Client: The site on this riboflavin kinase from the Microgenomates group mixes greasy side chains with lysines, an aspartate and exposed strand backbone. How does a 90-residue minibinder cover the nonpolar parts while satisfying the polar ones?

Target: MINRWFREKVVKGDGSGKKIGFPTLNLDKQKLEGKIKEGIYACLVRYKKKVYPGVLFYGPRLVKRESHNVLEIYVIDFDKNIYGRKIEYKVKNFIRKVKNFKGTKELREEIAKDVAKTLKLLTNTKV

Starting binder: MLSPERFSRIFEEYLKETGSPRVALLFAVAQVLREYARRYGKDDTFEERVFERVRERLRALGVGDGKEPSEATLEAIFRAIVEAYEEERR

This is the structural model for those sequences.
């Protein structure tokens, strides 16, 4: 597990996470490529000297049949438009593998579980 | 042992580490709920329900990153956690 802060610019995504209640920050993946396996991770996000919990997705967008990985972070209880701004993030705990979901309801339910797991894992170890 | 004083200490430690009163409260609540679950063998559904209830209360109270909650507010949040936990135990 890499134990360092990465700094990346937030880019525009397609907005699909926002429609299901979990808006995500889209980030360049190149610094992580080859260093972690695909999956869902607990992470920390730092923005303007404040630290937030996050749920990090690194993997392919299976619904689109694309083979390249994407990097997205849902920052928990963070509702700020920071497109074009830079953030820092630190990968923490692996939560689960990337999954296919049959519908939006199942996706929302799993992400809600990821949020709960993230907070439990991050409070097990100091930030 | 869970107490208002311990909750305040947990909050203060997270505030020092995160710099965000709102995030520090979320972490402190999550830690207290985890301790309850370990002590009383509760499942993840119990933790999720109580945690979500507290998240909604924080949003309704307007606790943000701009100001630190008072000791009275921290005590009120702790009592709300205990009350929610006791209601779920019945």

Consultant: Every structure here is predicted, and each verdict on binding comes from a calculation on that structure, not a measurement. Initially, binder F27, A30 and F51 gather around target L119. Binder D44 and E47 pair with target K120, and binder R55 with target D77.

Client: What does S20N/T73I do to that binder?

Consultant: Predicted binding is much weaker, and no reliable pose emerges. Loop residue S20 only grazes target K50, and T73 has no steady contact, so the contacts leave this unexplained.

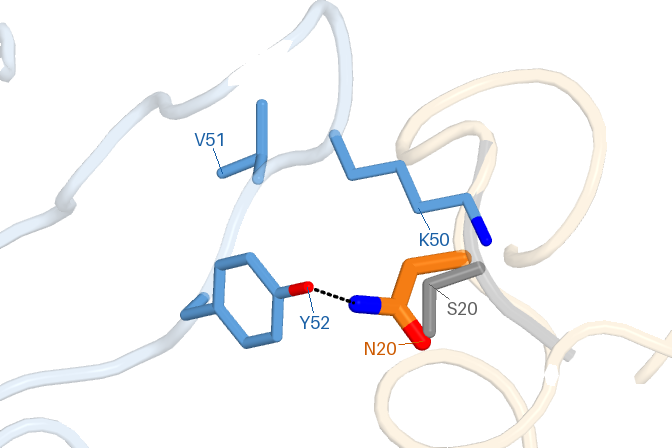
S20N near target K50, V51 and Y52, with the old side chain gray, the new one orange and target residues blue. Dashes in these pictures mark polar contacts in a single prediction; the text counts only contacts that most of the models share.

Client: And F27T/R55V?

Consultant: It is expected to hurt badly, leaving the pose uncertain. In helix 2, F27 covers target P53, L119, L122, T123 and V127, a span threonine is too small for. Valine cannot replace R55's salt bridge. Either loss could be responsible.

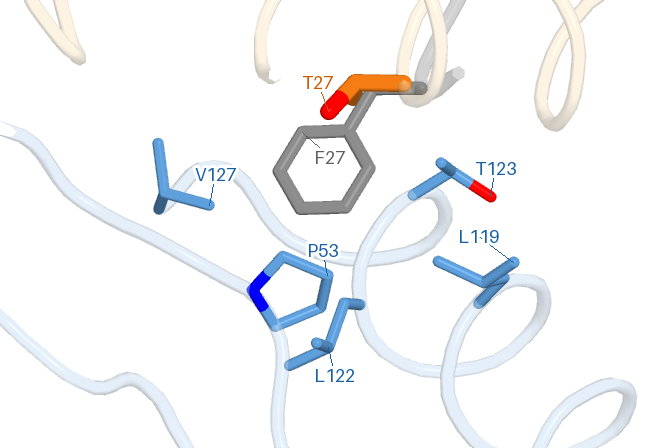
F27T overlaid on the earlier pose, beside target P53, L119, L122, T123 and V127.

Client: What about V23S/R34G?

Consultant: This candidate is predicted to bind far more tightly and becomes the working design. V23 rests against target Y52 and P53, whereas serine hydrogen-bonds to the backbone of target V51, plausibly satisfying an exposed strand edge. Glycine gives up R34's hydrogen bonds to target K120, T123 and N124. Neither substitution can take sole credit.

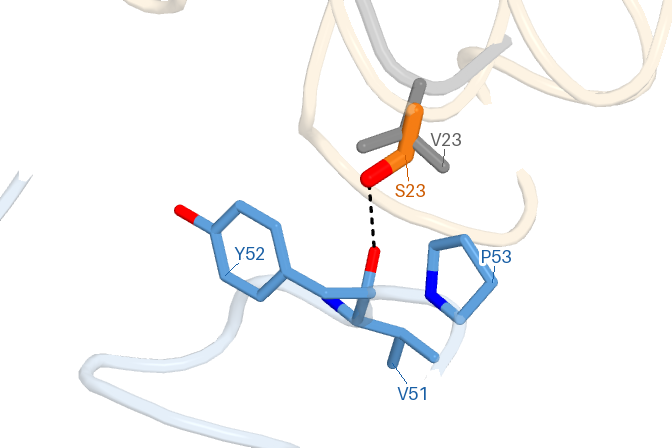
V23S beside target V51, Y52 and P53.

Client: Suppose we add E47H/D65P/G66D.

Consultant: Predicted binding is much stronger, so this is now the working design. Proline drops D65's contacts with target Y52 and K80, but D66 takes over the K80 salt bridge. Histidine surrenders E47's bridge to target K120, while binder L26 settles against target I76, D77 and L119. The reshaped loop may seat the binder better, though the contributions are inseparable.

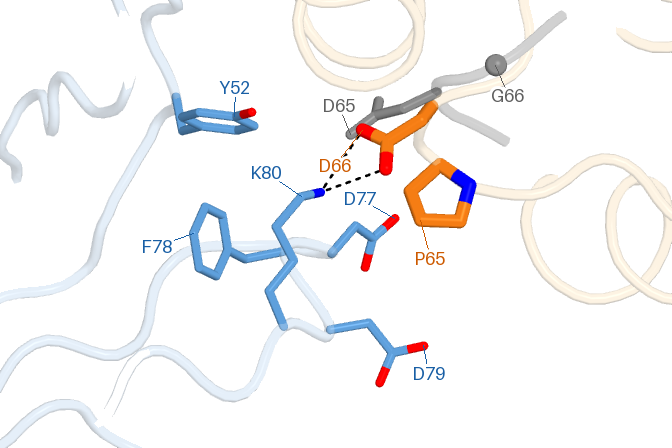
D65P/G66D, with the old binder overlaid on the new pose, near target Y52, D77 and K80.

Client: How does F51R/E52T compare?

Consultant: It is predicted to weaken binding sharply, with no dependable pose. In helix 3, F51 lies on target A116 and L119, a nonpolar surface probably ill suited to arginine's charge. E52 has no steady contact to lose.

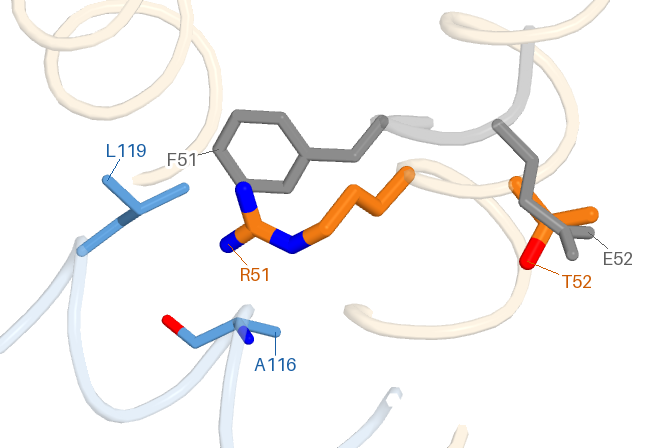
F51R/E52T overlaid on the earlier pose, near target A116 and L119.

Client: What happens with S20N/R22K/K67E?

Consultant: Predicted binding is far weaker. Binder R22 forms a salt bridge with target D77; lysine keeps the contact but loses the bridge, perhaps for want of arginine's broad, forked tip. Asparagine adds target K50 to serine's Y52 contact, and position 67 stays clear of the target.

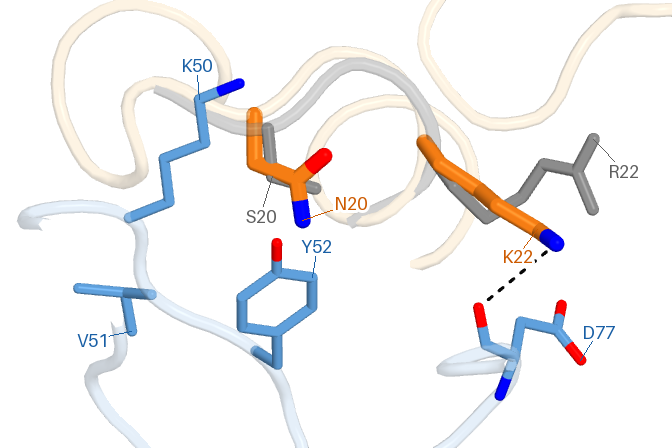
S20N/R22K near target K50, V51, Y52 and D77.

Client: And S20N/A24G?

Consultant: This is expected to hurt greatly. N20 trades target Y52 for K50 and a hydrogen bond to the V51 backbone, while binder D66 switches from target K80 to K50. Position 24 makes no steady contact either way, but glycine may loosen helix 2.

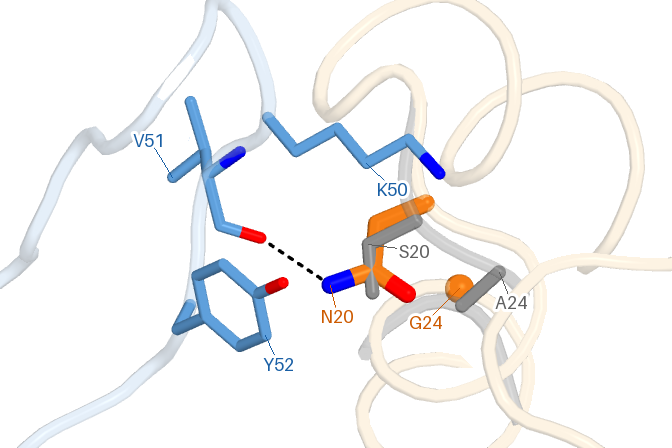
S20N/A24G near target K50, V51 and Y52.

Client: What of E13A/S20N?

Consultant: The binder is predicted to bind much more weakly. Position 13 stays off the interface. N20 touches target K50 and Y52 and bonds to the V51 backbone, yet binder L26 leaves target I76. Added contacts need not mean a better fit.

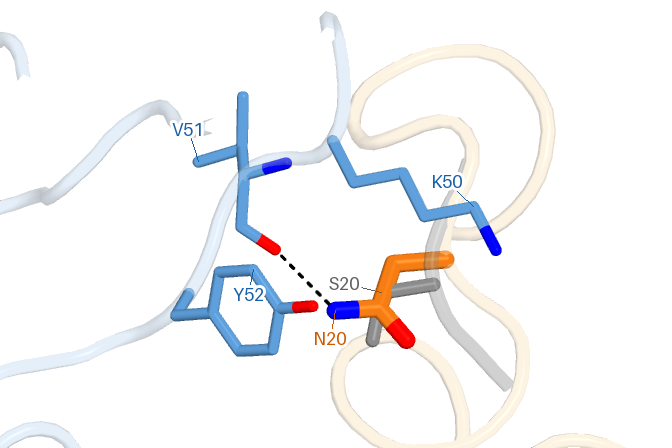
S20N beside target K50, V51 and Y52.

Client: Take S20N/K42Q/T45P.

Consultant: Predicted binding is weaker. N20 reaches target K50 and Y52, position 42 remains unengaged, and proline loses T45's faint touch on target K113. The binder's L26 contact with target I76 and D66 bridge to target K80 both disappear, suggesting a shifted fit.

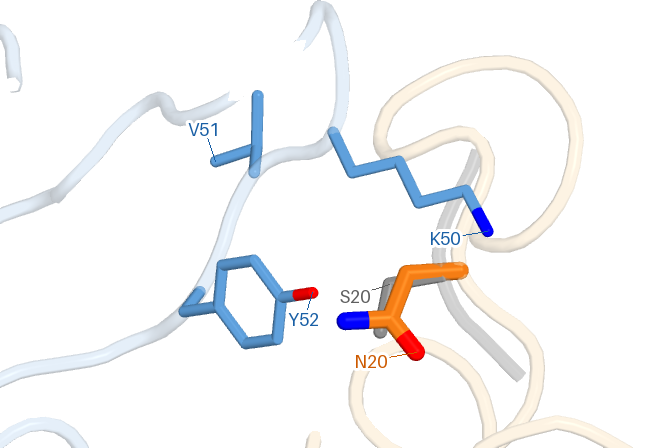
S20N with target K50, V51 and Y52.

Client: Where does E17L/D44N/F51I land?

Consultant: It is expected to hurt severely, and its placement is unreliable. E17 only brushes target V127. Asparagine removes the charge D44 offers target K120, and isoleucine, though nonpolar, lacks F51's broad ring for covering target A116 and L119. Either of those could matter.

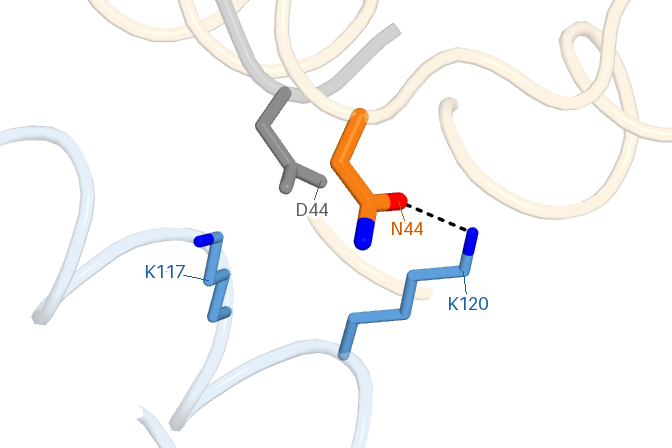
D44N near target K117 and K120.

Client: And E17M/E48Q/R55I?

Consultant: These substitutions are predicted to weaken binding greatly. Methionine, like E17, just skims target V127, and position 48 moves from target A112 to K113. Isoleucine abandons R55's salt bridge to target D77, which binder L26 also leaves. That lost pairing is a likely contributor.

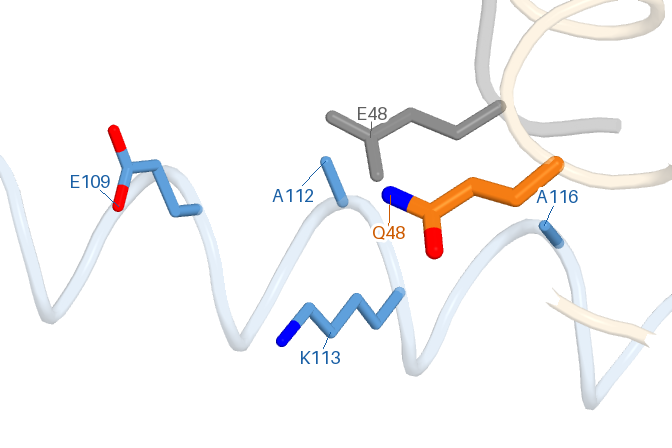
E48Q among target E109, A112, K113 and A116.

Client: What about S20N/R22K by themselves?

Consultant: Predicted binding is much weaker, so the earlier drop does not require K67E. N20 contacts target K50, Y52 and the V51 backbone, while K22 again fails to bridge to target D77. Every candidate with S20N falls behind, although it never appears alone.

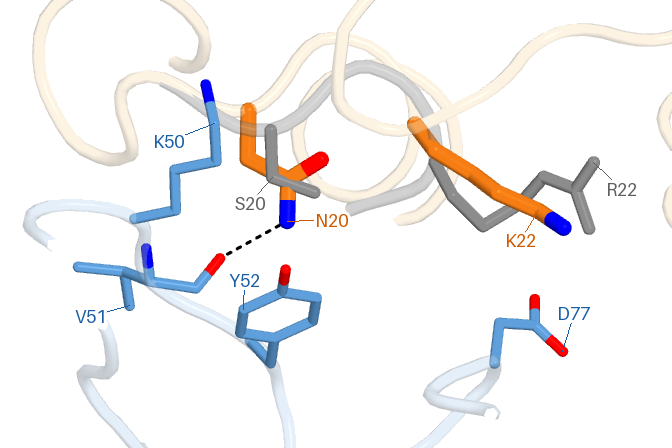
S20N/R22K beside target K50, V51, Y52 and D77.

Client: How about Y14S/Q31S/F51G?

Consultant: The combination is expected to hurt heavily, with no trustworthy pose. Y14 and Q31 hardly reach target T123, so suspicion falls on glycine, which removes the ring covering target A116 and L119 and may destabilize helix 3.

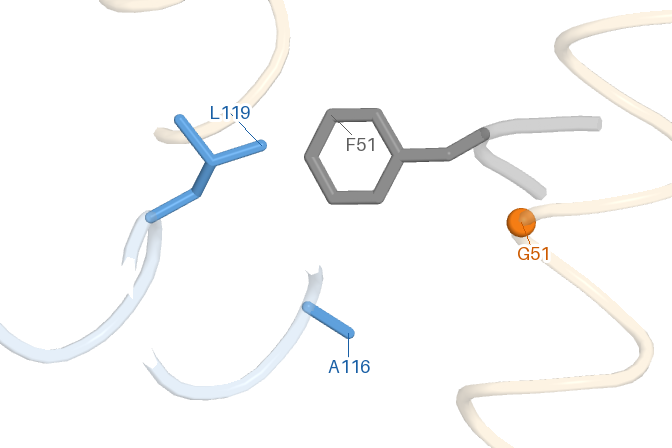
F51G overlaid on the earlier pose, beside target A116 and L119.

Client: And E17Y/R22K/T45D?

Consultant: This candidate is predicted to bind far more weakly. Tyrosine finds target V51 instead of skimming V127, and D45 loses the slight touch on target K113. K22 again lacks the bridge to target D77, this time without S20N, which adds to the case for arginine.

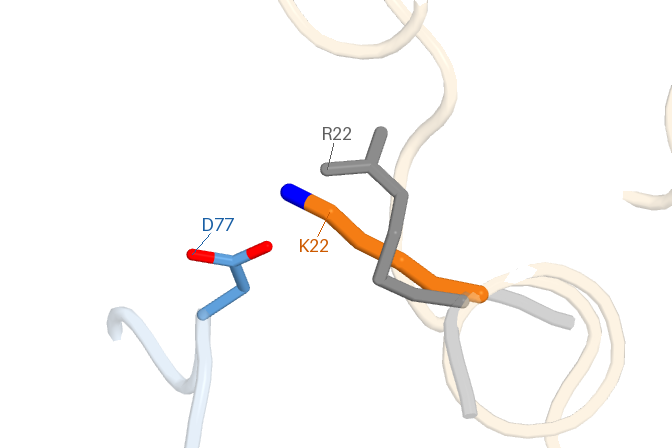
R22K beside target D77.

Client: What does R22A/H47E/F51R do?

Consultant: Predicted binding is a great deal weaker. Alanine loses target D77 entirely, and E47, like histidine, only grazes target A116 and K120. R51 keeps target L119 but loses A116, and binder F27 comes off L119. Both the charge pairing and the nonpolar core appear to suffer.

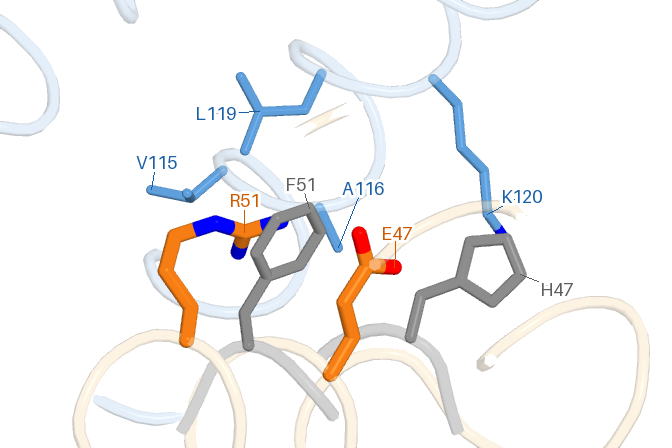
F51R/H47E near target V115, A116, L119 and K120.

Client: And F27L/E48T?

Consultant: Predicted binding is about the same, and the working design stays. Leucine keeps target L119 and L122 while giving up P53 and T123, and threonine retains E48's contact with target A112. Binder D44 also loses its bridge to target K120. Nonpolar cover of the target leucines may be enough at position 27.

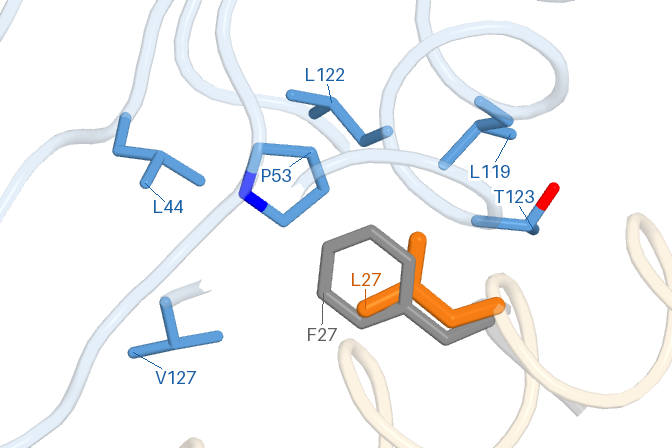
F27L among target L44, P53, L119, L122, T123 and V127.

Client: What about R22N/D44Y?

Consultant: It is predicted to weaken binding substantially. The salt bridges to target D77 and K120 give way to glancing contacts from neutral side chains. Since the previous candidate tolerates losing the K120 bridge, position 22 is the likelier cause, though unproven.

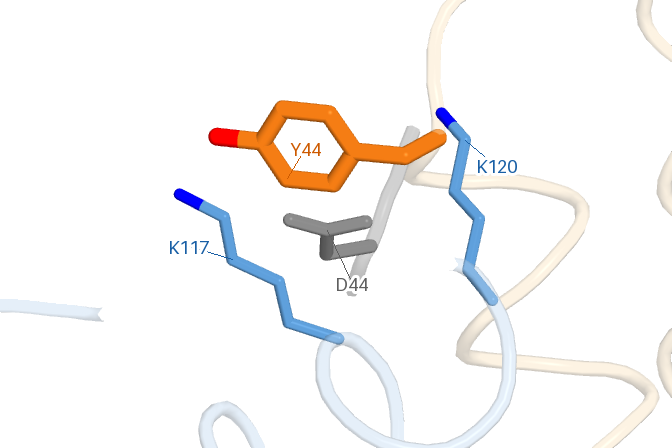
D44Y near target K117 and K120.

Client: Which design is best overall?

Consultant: The one carrying V23S/R34G/E47H/D65P/G66D. Its modelled interface is confident, and its predicted binding is far stronger than the starting binder's.

Final binder: MLSPERFSRIFEEYLKETGSPRSALLFAVAQVLGEYARRYGKDDTFHERVFERVRERLRALGVGPDKEPSEATLEAIFRAIVEAYEEERR

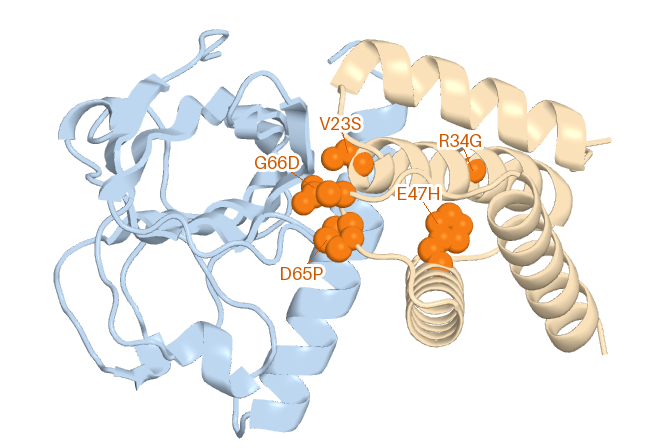
The final complex, with the target pale blue, the binder pale orange and substituted side chains as orange spheres.

Client: So what does this target want from a binder?

Consultant: The predictions favor a nonpolar core of binder L26, F27, A30 and F51 around target L119, with phenylalanine at 51 and phenylalanine or leucine at 27. Around it they favor arginines at binder 22 and 55 for target D77, and aspartates at 66 for target K80 and, less certainly, 44 for target K120. Binder T18 and S23 hydrogen-bond to the backbone of target V51, with a small serine at 20 against target Y52.

They disfavor candidates with asparagine at 20, replacements for either arginine, threonine at 27, or arginine, isoleucine or glycine at 51. Because substitutions always come in groups, each of these preferences remains an inference.